The target is the Phage-Barnase-EndoU-ColicinE5/D-RelE like nuclease 3 domain-containing protein.

Target sequence: MGSGYNGYMHTKGANERFKPKKLMNELRNSGVKYTEKDVVLVTKNYNGKLLWLEKGNELSGLEHIEMRHRNDFDANTNIQDLLMKILASKPLKHFSRKKGKELADIYLYKVNSKLYLVAYGDNGYIVSFYPYGEGGNYV

Starting nanobody, numbered sequentially along the chain: QVQLQESGGGLVQAGGSLRLSCAASGNISLDPNVGWYRQAPGKEREFVAAIFLFDDTKYADSVKGRFTISRDNAKNTVYLQMNSLKPEDTAVYYCASAFRGYWGQGTQVTVSS

Predicted complex (target, then binder):
Amino acid sequence: MGSGYNGYMHTKGANERFKPKKLMNELRNSGVKYTEKDVVLVTKNYNGKLLWLEKGNELSGLEHIEMRHRNDFDANTNIQDLLMKILASKPLKHFSRKKGKELADIYLYKVNSKLYLVAYGDNGYIVSFYPYGEGGNYV
Amino acid sequence: QVQLQESGGGLVQAGGSLRLSCAASGNISLDPNVGWYRQAPGKEREFVAAIFLFDDTKYADSVKGRFTISRDNAKNTVYLQMNSLKPEDTAVYYCASAFRGYWGQGTQVTVSS
Repeated sequence: MGSGYNGYMHTKGANERFKPKKLMNELRNSGVKYTEKDVVLVTKNYNGKLLWLEKGNELSGLEHIEMRHRNDFDANTNIQDLLMKILASKPLKHFSRKKGKELADIYLYKVNSKLYLVAYGDNGYIVSFYPYGEGGNYV
Repeated sequence: QVQLQESGGGLVQAGGSLRLSCAASGNISLDPNVGWYRQAPGKEREFVAAIFLFDDTKYADSVKGRFTISRDNAKNTVYLQMNSLKPEDTAVYYCASAFRGYWGQGTQVTVSS
């Protein structure tokens, strides 16, 4: 905690890094369907597109990532922090899941000599995130 | 926007089988992760089965070996094949996608003794 911050406010705003007020306001004004109490990250990708992650469930979001992919990350990795950093970089590849209009596409990233996949939709909802390798082909 | 429509429910005797279908409205493909949930009267909605990218699957322990989830991307449809049905499988079954779609009205499955 730095000088000049209220410790109680920083605890409540522990998500200022992950849920800055300006980006949350953009999300509220965007017209997308989301559950505000469940938002755990809002960020912009390298192109300025607003993206967000929710606590989620078995199919998407942080719970899905933890359930299916936690062991693909180093034990001390903060998934939200890494995801925010990955999304700020330019993706190496964009994979379209072809059959008519796709709701989510897969984006491949290379950061610090590691490969990562992020799946997110046209509306900016983040479905999944994991390190990519020969043994990690799930979403 | 995208709406999911469940069908295939009904009344069946214990030991019987049903196949549920989930179709998406419009011209949008189903997302990479689709699943089924169910809710019996007076109980919370519970997870049943999911299908993920590359057709990887996950099942609730209570349905493993009896239920099979699959998808037909050409028809934009996900199926839940339910075999060896038990009275405890009686519930309204809901299809859900990875995106924040709404839950439709569901389809009733009733398994009689």

Every structure and every effect on binding described here was predicted by computer rather than measured.

Scoring against the target placed the first mutant, L30R with P32F, above the starting design. The binder's P32 had rested on target A104, and the larger F32 reached V127 too, while R30 found no lasting partner. An aromatic ring covering more hydrophobic surface is the likelier explanation, though neither change was tested alone. This mutant became the baseline.

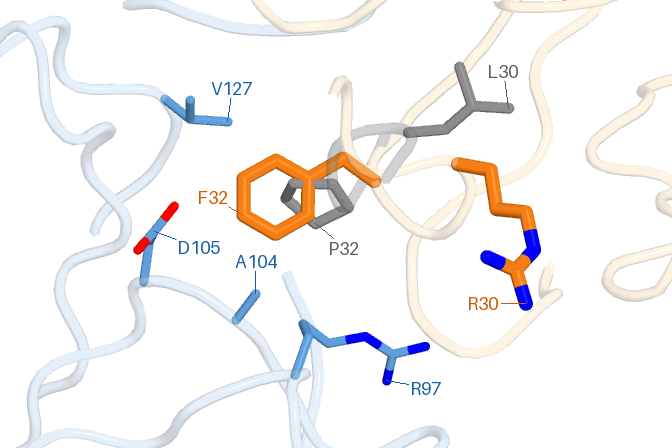
P32F and L30R near target R97, A104 and V127, with old side chains in gray, new ones in orange and target residues in blue. These views use one predicted model apiece and draw its polar contacts as dashes; the text counts only contacts that most of the models share.

Compared with that baseline, the binder carrying S29Y and A98I showed a large loss of predicted affinity. S29 had only grazed target R97, but A98 had sat against target L59, its backbone hydrogen-bonded to S60. The mutant could not be placed reliably, so crowding by isoleucine is only a guess.

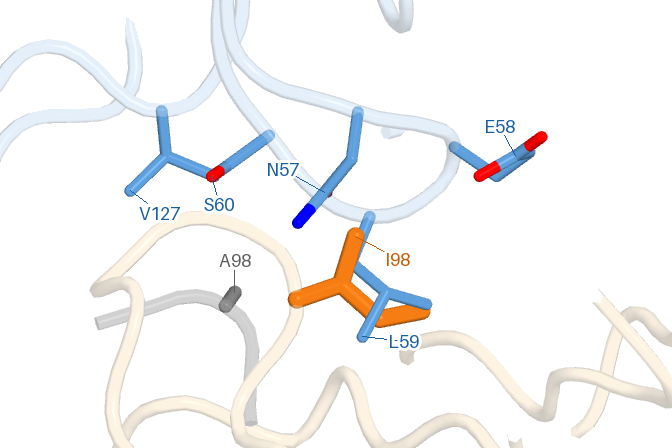
A98I laid onto the earlier pose, beside target L59 and S60.

Under S29G and R100Q, predicted affinity held about steady. R100 had formed a salt bridge with target E54, hydrogen-bonded to T35 and leaned on Y125. The neutral Q100 instead bonded to the backbone of target K33, perhaps compensating, while G29 brushed target L103. Neither change was kept.

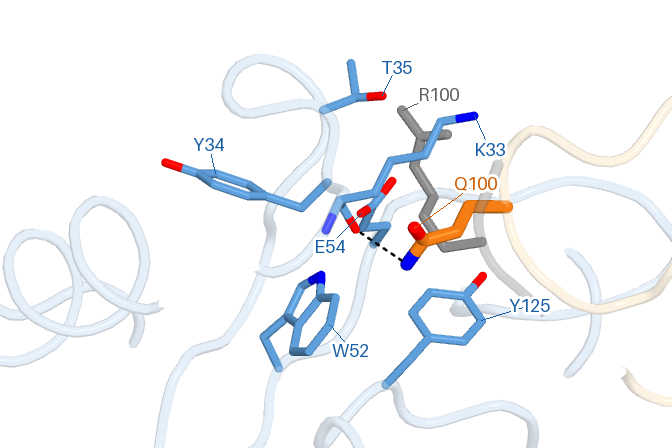
R100Q among target K33, T35, E54 and Y125.

S29P with G35L scored far below the baseline and gave no dependable complex. The binder's G35 had lain just within reach of target L59, possibly without room for a side chain, though proline could also have distorted the binder's CDR1 loop.

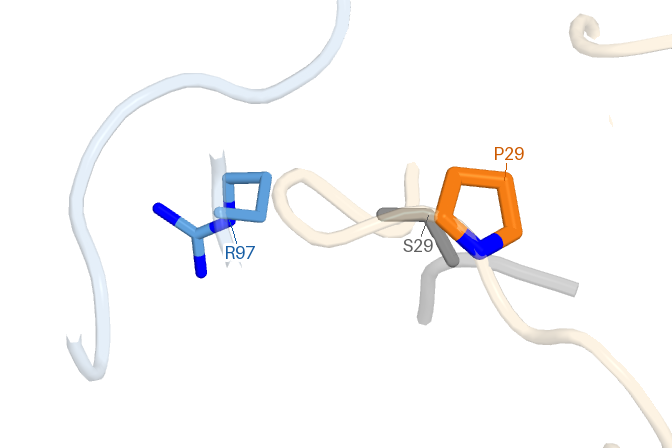
S29P superimposed on the earlier pose, near target R97.

Relative to the baseline, the mutant carrying D31G and G35F suffered a steep drop in computed affinity. Both original residues had made only glancing contact, D31 with target R97 and G35 with target L59. No trustworthy pose emerged, but bulk at position 35 was again a suspect.

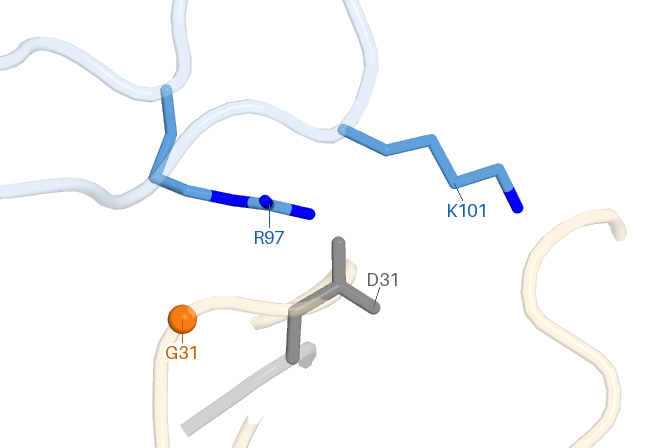
D31G placed on the earlier pose, near target R97 and K101.

With A96V and A98I, expected affinity fell sharply. Both alanines had been near target L59, A98 against it and A96 at its edge. The binder's placement became uncertain, and the repeated appearance of A98I suggested that branched side chains fit poorly here.

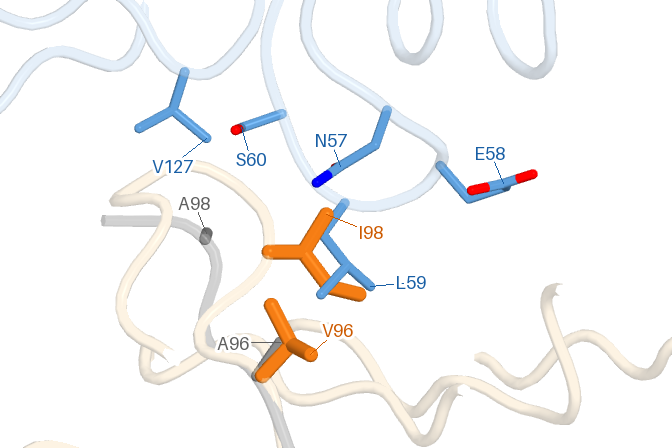
A96V and A98I laid onto the earlier pose, around target L59 and S60.

The prediction put D55G with R100K above the baseline. K100 preserved arginine's salt bridge to target E54, hydrogen bond to T35 and packing on Y125, and added contact with Y34. The binder's F99 also settled against target L103 and A104. Position 55 had no steady partner before or after. The slimmer lysine may have fitted better, or glycine may have relaxed the CDR2 loop. Both changes were carried forward.

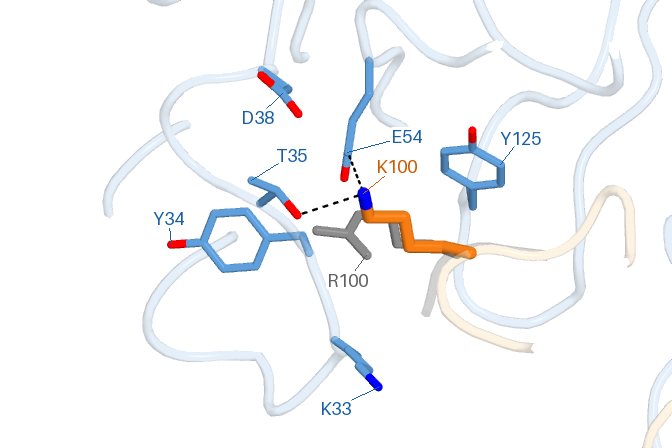
R100K among target Y34, T35, E54 and Y125.

Next to this new baseline, the binder with F32V and G101Q showed essentially unchanged predicted affinity. Valine gave up the ring's contacts with target A104, I106 and V139. However, Q101 hydrogen-bonded to target E54, where glycine had merely skimmed K33, and the binder's D31 gained a salt bridge to target R97. These effects may have cancelled, and the baseline stayed.

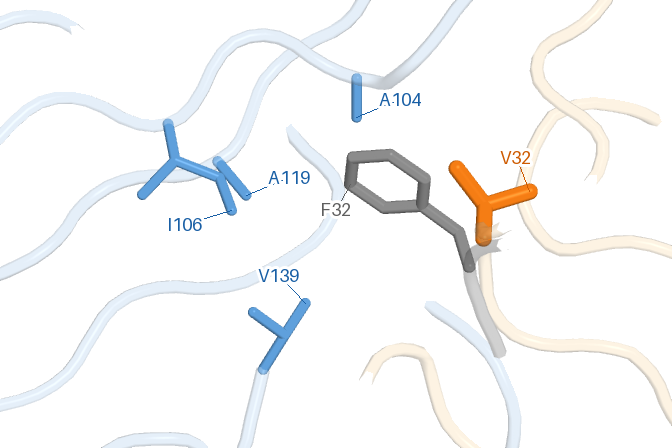
F32V beside target A104, I106, A119 and V139.

Under N33L and G101I, modelled affinity went far down, leaving no credible pose. N33 had packed against target L59 and hydrogen-bonded to its backbone, a bond leucine's side chain cannot make. That loss is a plausible cause, though isoleucine replacing the tiny G101 could also have contributed.

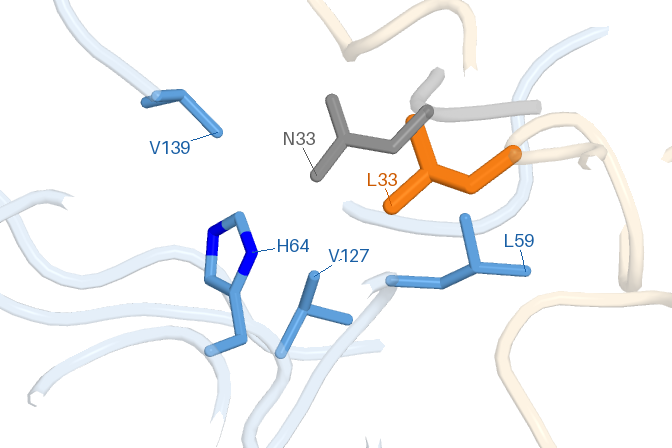
N33L near target L59, H64 and V127.

Scoring placed F54W with D56E below the baseline. E56 retained the salt bridge to target R68. W54 kept phenylalanine's contact with target Y138 but traded V139 for N137, bonding to its backbone. Elsewhere, the binder's Y37 stopped packing against target E58. The larger side chains may have nudged the binder out of position.

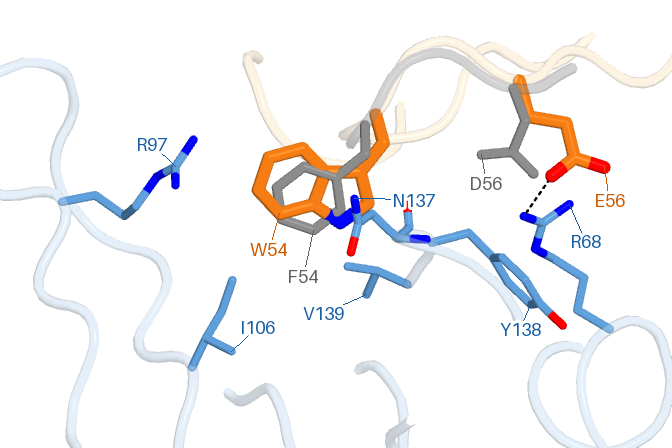
F54W and D56E near target R68, N137, Y138 and V139.

Against the baseline, K58I with K100Y made no real difference to computed affinity and was not kept. I58 lay on target M67 just as lysine had, suggesting that this contact needed no charge. Y100 lost the salt bridge to target E54 but still engaged T35 and Y125, so ring packing may have made up the difference.

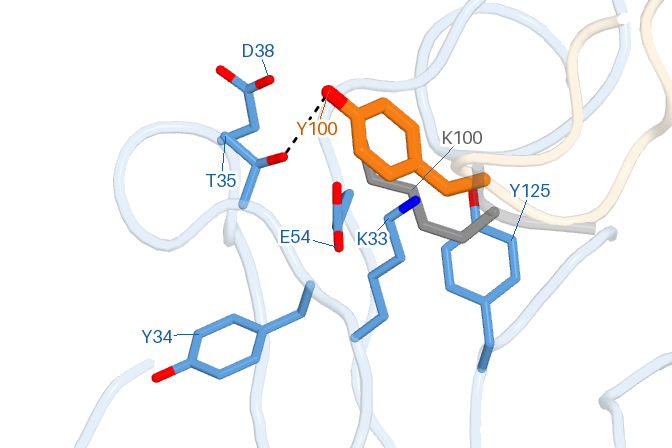
K100Y among target Y34, T35, E54 and Y125.

With G35V and S97V, predicted affinity plunged. Both small residues had only fringed target L59, and the mutant had no reliable placement. Branched valines may have crowded that leucine or disturbed the nanobody's own fold.

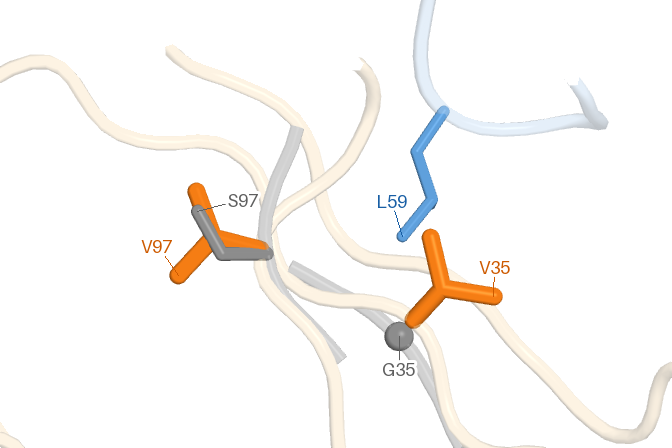
G35V and S97V superimposed on the earlier pose, beside target L59.

F52N with F54D scored far below the baseline. F52 had lain against target H64 and R68, whereas N52 scarcely reached R68. D54 exchanged packing on target Y138 and V139 for a salt bridge to R68, and the binder's L53 lost hold of V139 too. The new charge pair apparently could not replace the aromatic surface.

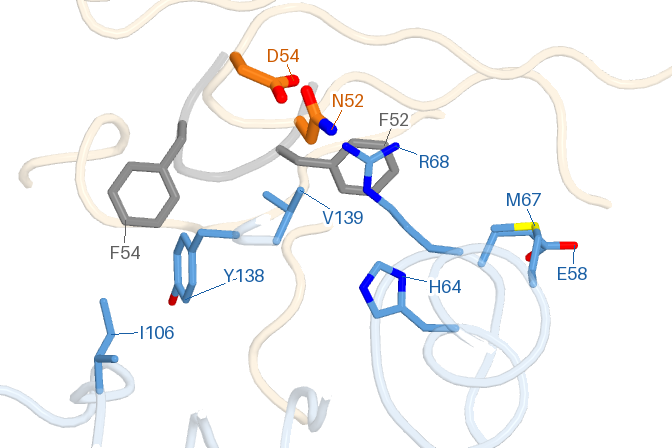
F52N and F54D near target H64, R68, Y138 and V139.

In comparison to the baseline, the binder carrying F54Y and F99L gained predicted affinity. Y54 kept a ring on target Y138 and touched N137 instead of V139. L99 held target L103 but released A104, and the binder's V2 now reached L103 as well. These modest shifts do not clearly explain the gain or single out either change. Both entered the baseline.

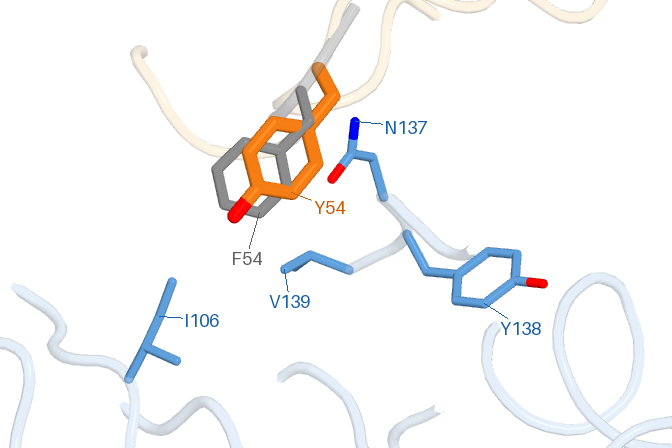
F54Y beside target N137, Y138 and V139.

Under G35L and L99M, expected affinity dropped steeply, with no convincing complex to inspect. Methionine might have upset position 99's contact with target L103, but suspicion fell mainly on G35L, since every mutant replacing that glycine had fared similarly.

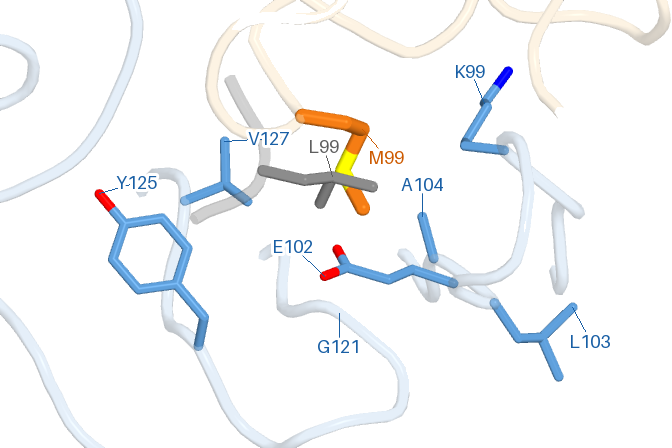
L99M laid onto the earlier pose, near target L103 and A104.

The prediction left L53M with Y54N roughly level with the baseline, which was retained. M53 added target I106 to leucine's contact with V139. N54 still touched target Y138 and hydrogen-bonded to R68. A ring at 54 therefore seemed dispensable, at least with methionine next door.

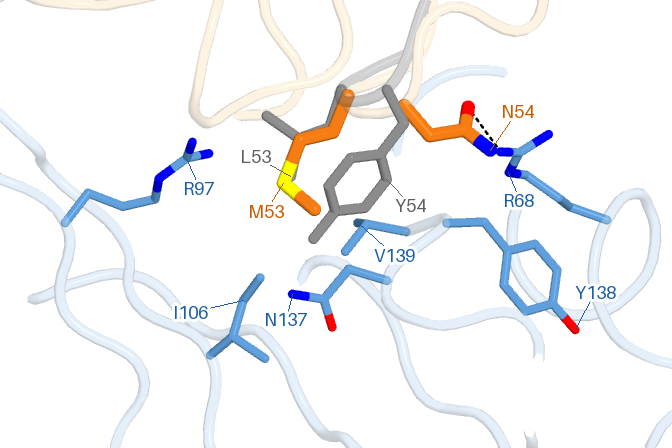
L53M and Y54N near target R68, I106, Y138 and V139.

Compared with the baseline, S29P with F32I showed little difference in modelled affinity and was not adopted. Neither residue at 29 had a stable target contact. F32 had covered target A104, I106, A119 and V127, while I32 kept only V127, so the contacts do not explain the even result. Tolerance of proline here further implicated G35L in their earlier pairing.

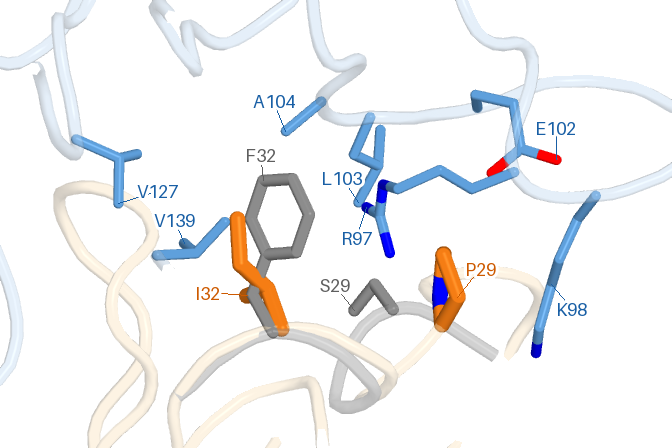
F32I and S29P near target R97, A104 and V127.

The best design overall carried L30R, P32F, F54Y, D55G, F99L and R100K. It ranked far above the start, with a confidently predicted interface.

Final sequence: QVQLQESGGGLVQAGGSLRLSCAASGNISRDFNVGWYRQAPGKEREFVAAIFLYGDTKYADSVKGRFTISRDNAKNTVYLQMNSLKPEDTAVYYCASALKGYWGQGTQVTVSS

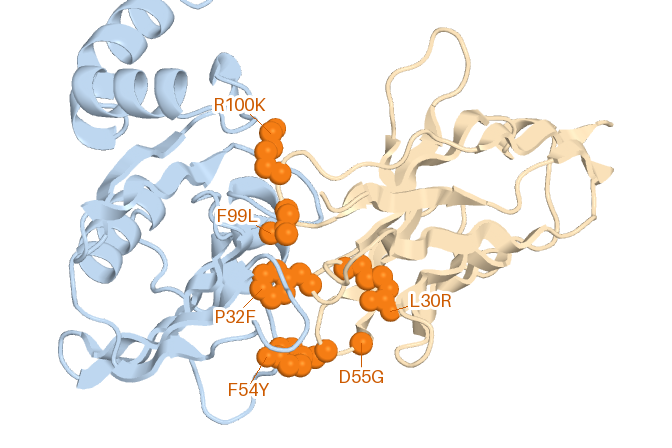
The whole final complex, with the target in pale blue, the binder in pale orange and side chains that differ from the start as orange spheres.

The predictions favor a binder that fits closely around the target's N57 to S60 loop. The binder's N33, Y37 and A98 backbone supplied hydrogen bonds there, with small residues nearby at 35 and 96 to 98. Hydrophobic side chains suited the neighboring surface: F32 on target A104, I106, A119 and V127, and L99 on target L103. Smaller hydrophobic residues at 32 were tolerated alongside other changes.

In CDR2, the predictions favor an aromatic F52 against the target helix bearing H64, M67 and R68, an acid at 56 to pair with R68, a hydrophobic residue at 53 on target V139, and a residue such as tyrosine at 54 on target Y138. At binder position 100, lysine combined packing with a salt bridge to target E54, although mutants with neutral residues there held level.

They argue against replacing the binder's F52 and F54 together with small polar residues and, most consistently, against adding bulk around target L59. Every mutant that put a larger or more hydrophobic residue at binder position 33, 35, 96, 97 or 98 ranked far worse, although each also carried a second change.